Side-chain substitutions in a minibinder against a Photobacterium DUF2884 protein

The target is a DUF2884 domain-containing protein from Photobacterium.

Target sequence: MLLRFCGFKIAVVGFALSFGVQANEAPVCQLEWHNNLSMQDGALNLELEGESFQIKPSGQLYFGVHKVRLSDDQSALLADYHRLMVDDLPYTLSHSQLIDQELCDRVAMRQAKESEIQSLIPALKRWQSVTLD

Starting minibinder sequence: SEEMIRRLLSNLRLFLEKGQINPANQAMSVLAVISDDPEIKELAREYKEFQERYEKAGPEERKRLMREFARKLA

Modelled complex:
Amino acid sequence: MLLRFCGFKIAVVGFALSFGVQANEAPVCQLEWHNNLSMQDGALNLELEGESFQIKPSGQLYFGVHKVRLSDDQSALLADYHRLMVDDLPYTLSHSQLIDQELCDRVAMRQAKESEIQSLIPALKRWQSVTLD
Amino acid sequence: SEEMIRRLLSNLRLFLEKGQINPANQAMSVLAVISDDPEIKELAREYKEFQERYEKAGPEERKRLMREFARKLA
């Protein structure tokens, strides 16, 4: 009776390990890079469709040299986005070649914030920095 | 941290080798912000010169310029 259980357990373990190895070779998620952005003097510089935007830490938005008039809610959203990006860019760029679950979760959170921006700020309706496929 | 700087430098090289200019620009801008290392400051200056040449170049010259800069990081 014990030999039958041992034989069954060994076969199950071997089968499970084979599937585990194959799963580890698949990417956790896939990234697609879109519009250019950079960090300069505490601001986020965004390039969108040949136009240049800048988000200050306060949430002020500039289109070229022109200050874009925003509501308090729109400015607060962009201030939150600026804070997120300052914290997130070093991680997501340093881990882009060895994609793990934390990278995928961070990109998903960035996409969600960018979706809020697209919904609430007409000038940034098409803004995307990176997406998950 | 110094591990993050090493990863960013490695990924900057790989982005340029793959012709992915947008994430390459982002990685360099982050490096310039998070590091006070004089070697990184010099790299950022050289990268700005590369960007100026890149903007004036056509598609084939852009690929060559990216590969050339990536070799500096090897």

All structures and changes in binding described here are computed predictions, not measurements.

The first variant carries P23G, in the binder's second helix, and is predicted to bind far more loosely than the starting design. Binder Pro23 rests against target Trp33, whereas the glycine variant cannot be placed reliably on the target. Glycine removes the ring that meets the tryptophan and makes the backbone more flexible, either of which could explain the loss. The starting design remains the running best.

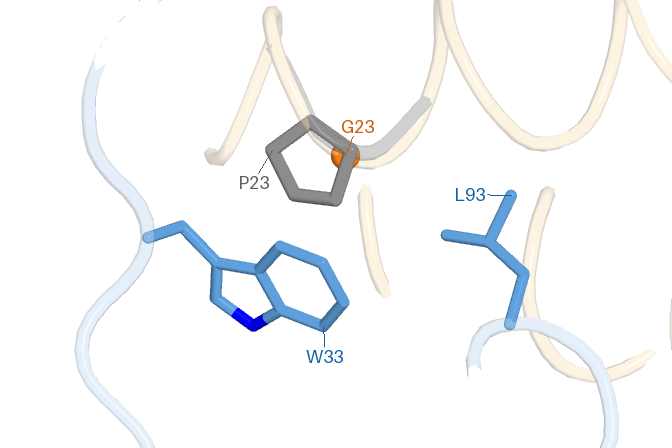
P23G laid onto the earlier design's pose near target Trp33 and Leu93, with the old side chain in gray, the new one in orange and target residues in blue. In every panel, a dashed line is a polar contact in that particular model; the discussion ignores those that don't recur across predictions.

With M4W and L8F together in the first helix, the binder is expected to engage the target much less readily. Binder Met4 originally lies against target Pro90, and binder Leu8 against target Leu93 and Ser94. No dependable binding arrangement emerges for the aromatic pair. The rings may be too bulky for this helical surface, although their separate effects are unknown.

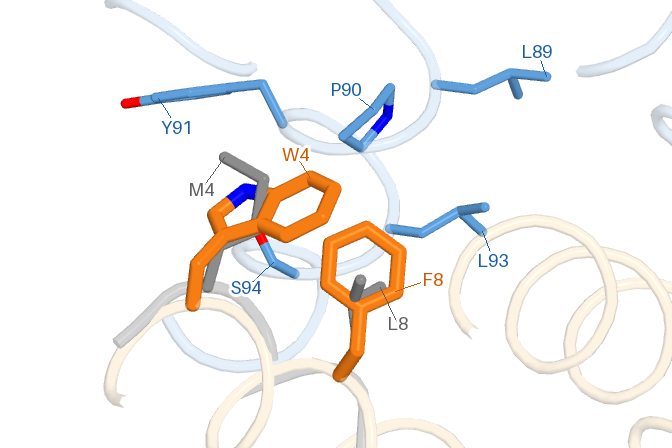
M4W and L8F laid onto the earlier design's pose, with target Leu89, Pro90, Tyr91, Leu93 and Ser94.

For N11L, also in the first helix, the predicted verdict is a large loss. Binder Asn11 hydrogen-bonds to target Ser96 and to the backbone of target Leu93 and Ser94, while leaning on target Gln97. With leucine, the binder's placement becomes uncertain. Leucine is about as large as asparagine but its side chain cannot form hydrogen bonds, so it probably covers polar groups at the end of the target helix without satisfying them.

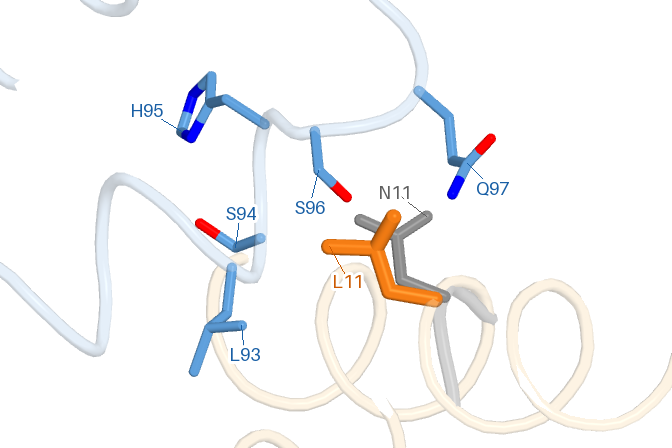
N11L superimposed on the earlier design's pose, beside target Leu93 through Gln97.

Predicted affinity after R7K and V30L stands below that of the running best. In the first helix, binder Arg7 lies along target Ser94 and His95 and hydrogen-bonds to the histidine. In the second, binder Val30 meets target Leu89 and Pro90. The variant has no well-defined bound position. Lysine may reproduce arginine's hydrogen bonding poorly, or leucine may crowd a space suited to valine.

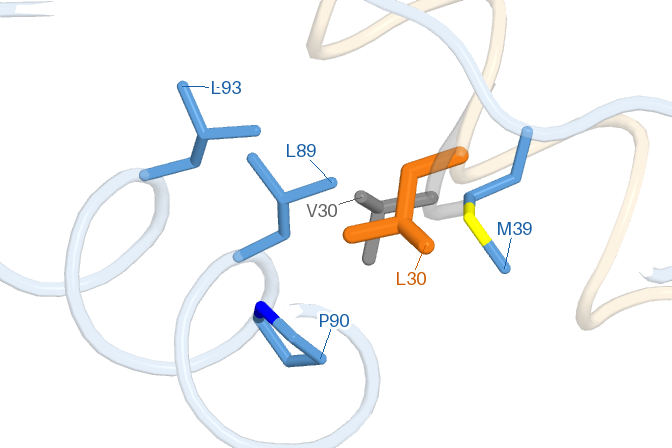
V30L with target Met39, Leu89, Pro90 and Leu93.

The variant combining L8E and N11S is modelled as far looser than the running best. It alters both the packing of binder Leu8 against target Leu93 and Ser94 and the neighbouring hydrogen bonds of binder Asn11, and no reliable complex results. Burying a charged glutamate beside a target leucine could be costly, but this pair alone cannot separate that cost from the effect of serine.

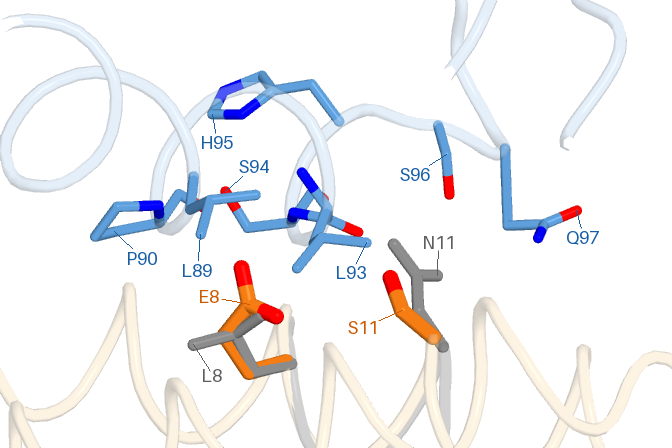
L8E and N11S laid onto the earlier design's pose, with target Leu89, Pro90 and Leu93 through Gln97.

Given N11S alone, the binder is predicted to bind more readily, and this variant becomes the running best. Binder Ser11 keeps only the hydrogen bond to the backbone of target Leu93 from the asparagine's wider network. The contacts do not explain the gain, though a smaller residue may fit more easily here. The result also points to L8E as the damaging substitution in the preceding pair.

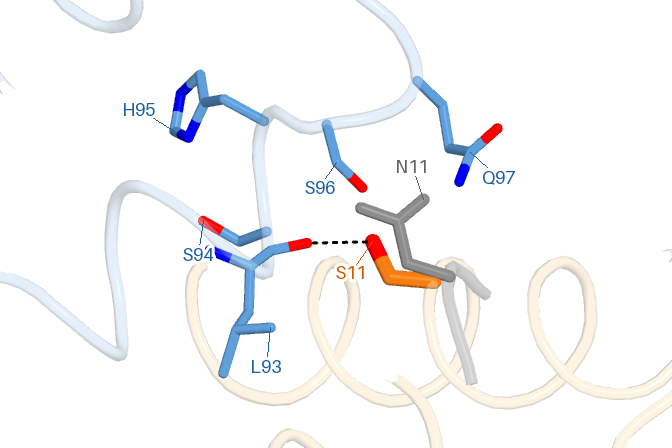
N11S beside target Leu93, Ser94, His95, Ser96 and Gln97.

The computed verdict on S11A is a loss, so serine stays. Binder Ala11 only grazes target Leu93 and Ser94, and the hydrogen bond to the Leu93 backbone is gone. Because alanine is serine without its hydroxyl, the comparison suggests that this bond is useful in the present sequence.

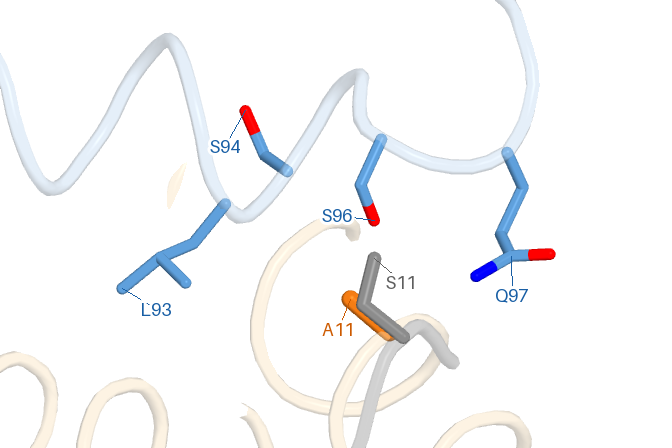
S11A with target Leu93, Ser94, Ser96 and Gln97.

After L8I and E42R, modelled affinity stands about level with that of the running best. Binder Ile8 retains the leucine's contacts with target Leu93 and Ser94 and also reaches Pro90. Binder position 42, in the third helix, has no persistent contact with the target before or after. Elsewhere, binder Ser11 gains a hydrogen bond to target Ser96, binder Ala27 meets target Leu93, and binder Ser29 settles against target Met39. These additions bring no clear benefit, and the pair is not carried forward.

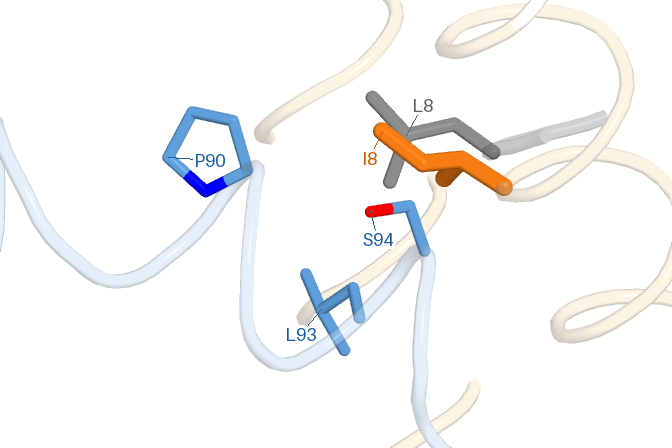
L8I with target Pro90, Leu93 and Ser94.

A variant with S11N and N22L is predicted to be tighter than the running best and replaces it. The restored binder Asn11 hydrogen-bonds to the backbone of target Leu93 and Ser94 and touches Gln97. In the second helix, binder Asn22 had bonded to the backbone of target His34 and rested on Asn36, whereas Leu22 lies along the whole target stretch of Trp33, His34, Asn35 and Asn36. Binder Ser29 gains packing against target Met39, while binder Phe15 loses contact with target Trp33.

This variant differs from the start only by N22L, so the advance over the start belongs to the leucine. Broad nonpolar coverage of this strand and loop appears to be worth more than the hydrogen bond it replaces.

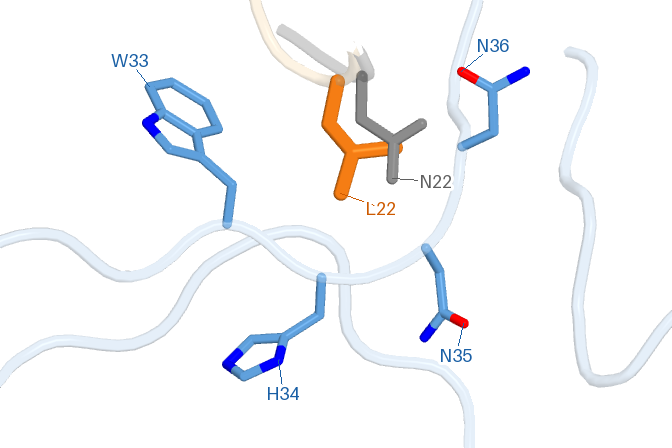
N22L with target Trp33, His34, Asn35 and Asn36.

With S10E and L22N, the binder is expected to bind much less readily. Binder position 10, in the first helix, makes no lasting target contact as either serine or glutamate. Binder Asn22 touches only target Asn36, giving up the leucine's reach across Trp33 to Asn35. Binder Phe15 also parts from target Leu93, and binder Asn25 loses a hydrogen bond to target Asn36. The result is consistent with the value of Leu22, although the added charge may contribute.

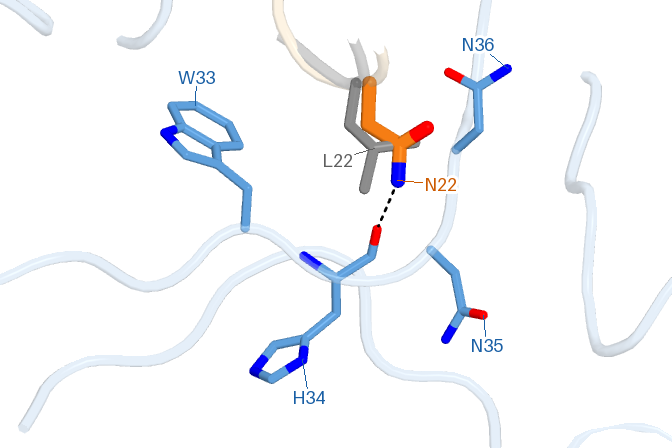
L22N beside target Trp33 through Asn36.

For L8I with N11A, the predicted verdict is a gain, and both join Leu22 in the running best. Binder Ile8 again adds target Pro90 to its contacts with Leu93 and Ser94. Binder Ala11 gives up the asparagine's hydrogen bonds and only brushes target Leu93, Ser96 and Gln97, while binder Ala27 and Val30 both come to rest on target Leu93.

A small residue at position 11 may let the binder's helices close more snugly around that leucine. Neither substitution can take the credit alone, however. Ile8 appeared earlier in a neutral pair and Ala11 fared worse than serine, so their value may depend on the surrounding sequence.

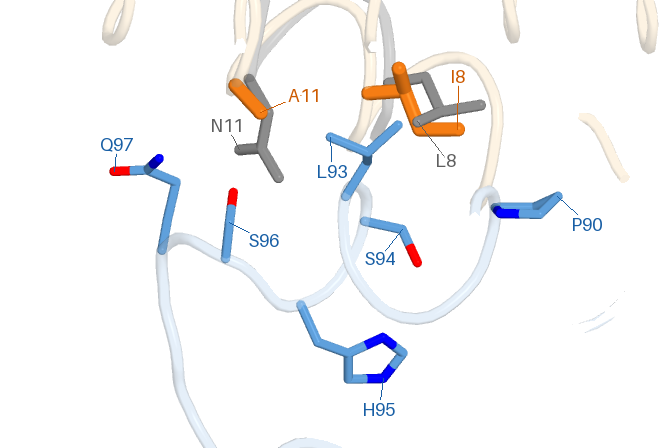
L8I and N11A with target Pro90 and Leu93 through Gln97.

Computed affinity after S29A, in the second helix, stands far below that of the running best. Binder Ser29 sits against target Ser38 and Met39 and hydrogen-bonds to the Met39 backbone, whereas alanine makes only glancing contact with Met39. The effects spread: binder Leu22 loses target Trp33 and His34, and binder Phe15 loses target Ser96. New contacts from binder Pro23 to target Asn35 and from binder Gln26 to target Ser38 do not compensate. The hydroxyl probably holds the helix in register along the target strand.

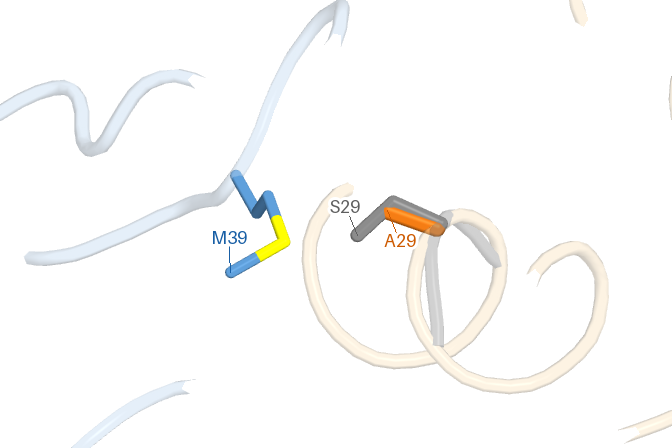
S29A beside target Met39, with the old binder laid onto the new pose.

The variant bearing R7I and S29Q is predicted to be much looser than the running best. Binder Arg7 and Ser29 hydrogen-bond to target His95 and the target Met39 backbone, respectively, and without them no trustworthy arrangement is found. The isoleucine side chain cannot form such a bond, and glutamine, though polar, may be too long to stand in for serine. Either could account for the loss.

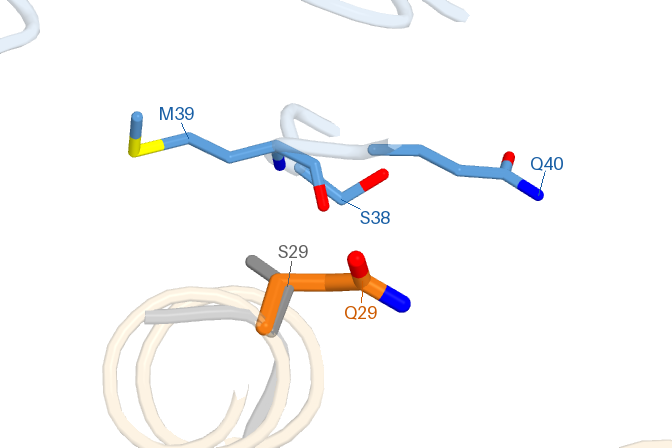
S29Q laid onto the earlier design's pose, with target Ser38, Met39 and Gln40.

Carrying P23V, the binder is modelled as engaging the target far less readily. The contact between binder Pro23 and target Trp33 gives way to an uncertain placement of the whole binder. Valine supplies a nonpolar side chain of similar size, yet it fails as glycine did. This suggests that the position depends on the shape of the proline ring or on its restraint of the backbone.

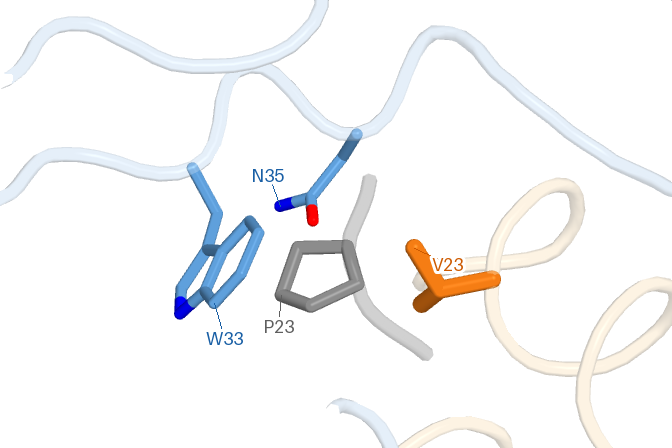
P23V with target Trp33 and Asn35.

The predicted verdict on I34E, in the second helix, is a large loss. Binder Ile34 scarcely reaches target Pro90, and glutamate makes fuller contact with it. Further along the helix, however, binder Leu22 loses target Trp33 and His34, and binder Pro23 also separates from Trp33. A carboxylate is a poor partner for the nonpolar proline ring, and accommodating it may shift the helix away from more valuable contacts.

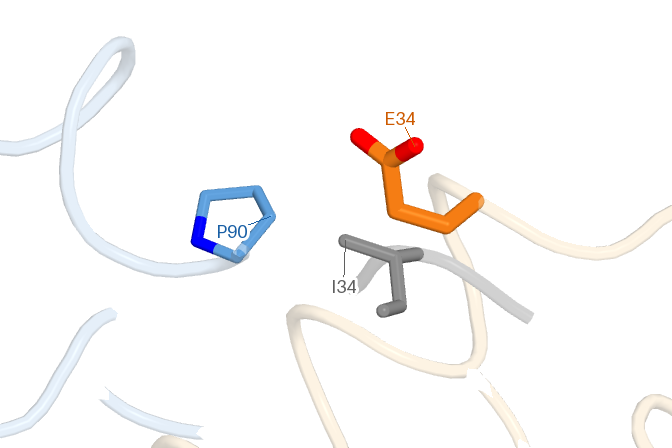
I34E with target Pro90.

Expected affinity after I8V and A27T stands far below that of the running best. Binder Ile8 covers target Pro90, Leu93 and Ser94, and binder Ala27 meets the same Leu93 from the second helix. The variant has no reliably defined complex. Valine may leave a gap, while threonine may bring unwanted bulk and polarity to the leucine, but the two effects cannot be separated.

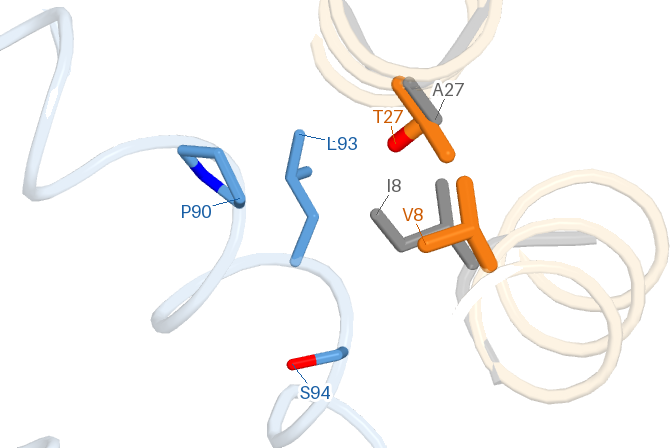
I8V and A27T superimposed on the earlier design's pose, with target Pro90, Leu93 and Ser94.

The variant with R7T and S29I is computed to bind far more loosely than the running best. It replaces binder Arg7, which engages target Ser94 and His95, and binder Ser29, which engages target Ser38 and Met39, and its position on the target is unresolved. Threonine is probably too short to reach the histidine, and isoleucine has no hydroxyl for the Met39 backbone. The loss agrees with the other substitutions of Ser29, though it does not isolate that position.

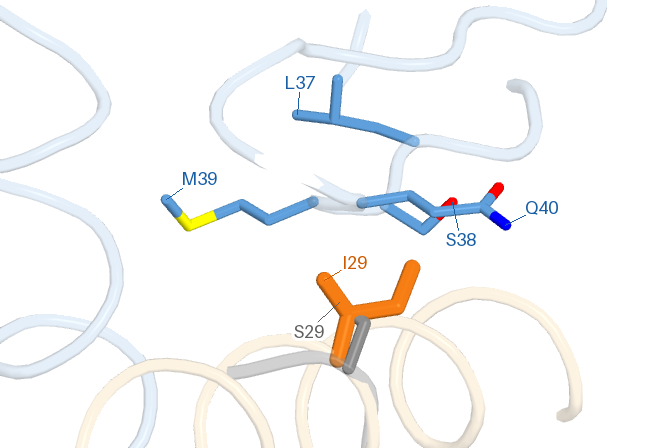
S29I laid onto the earlier design's pose, with target Leu37, Ser38, Met39 and Gln40.

The best design overall carries L8I, N11A and N22L. It is predicted to bind far better than the starting design, and its interface is modelled with confidence.

Final sequence: SEEMIRRILSALRLFLEKGQILPANQAMSVLAVISDDPEIKELAREYKEFQERYEKAGPEERKRLMREFARKLA

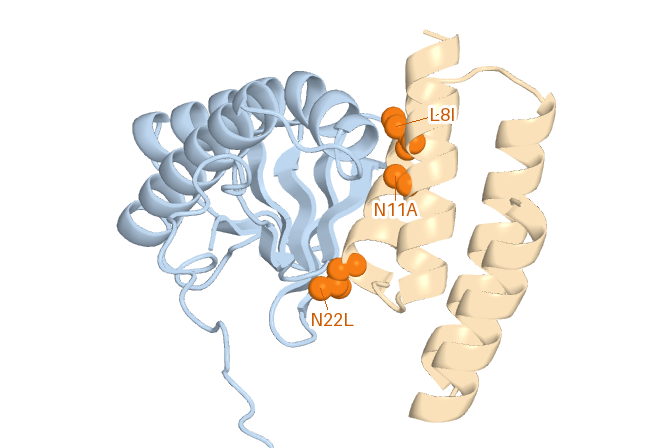
The whole final complex, with the target in pale blue, the binder in pale orange and the side chains that differ from the start as orange spheres.

The predictions favor a binder that covers two neighbouring target surfaces. On the target helix bearing Leu89, Pro90, Leu93 and Ser94, they favor closely fitted, mostly nonpolar packing from binder Met4, Ile8, Phe15, Gln26, Ala27 and Val30, centred on target Leu93. At the edge of this patch, binder Leu14 meets target Gln97 and binder Arg7 hydrogen-bonds to target His95. Every replacement of Arg7 fares worse, although none is tested alone. Binder position 11 does well with a small residue, either serine alongside Leu8 or alanine alongside Ile8.

On the target strands and loop from Trp33 to Met39, the predictions favor leucine at binder position 22 for broad packing, proline at 23 against the target tryptophan, and serine at 29 to hydrogen-bond to the target backbone. Binder Asn25 and Val33 support these through target Asn36 and Met39, respectively. The predictions disfavor glutamate at binder positions 8 and 34, leucine at 11, paired aromatic residues at 4 and 8, valine at 8 with threonine at 27, and every tested replacement of binder Pro23 or Ser29.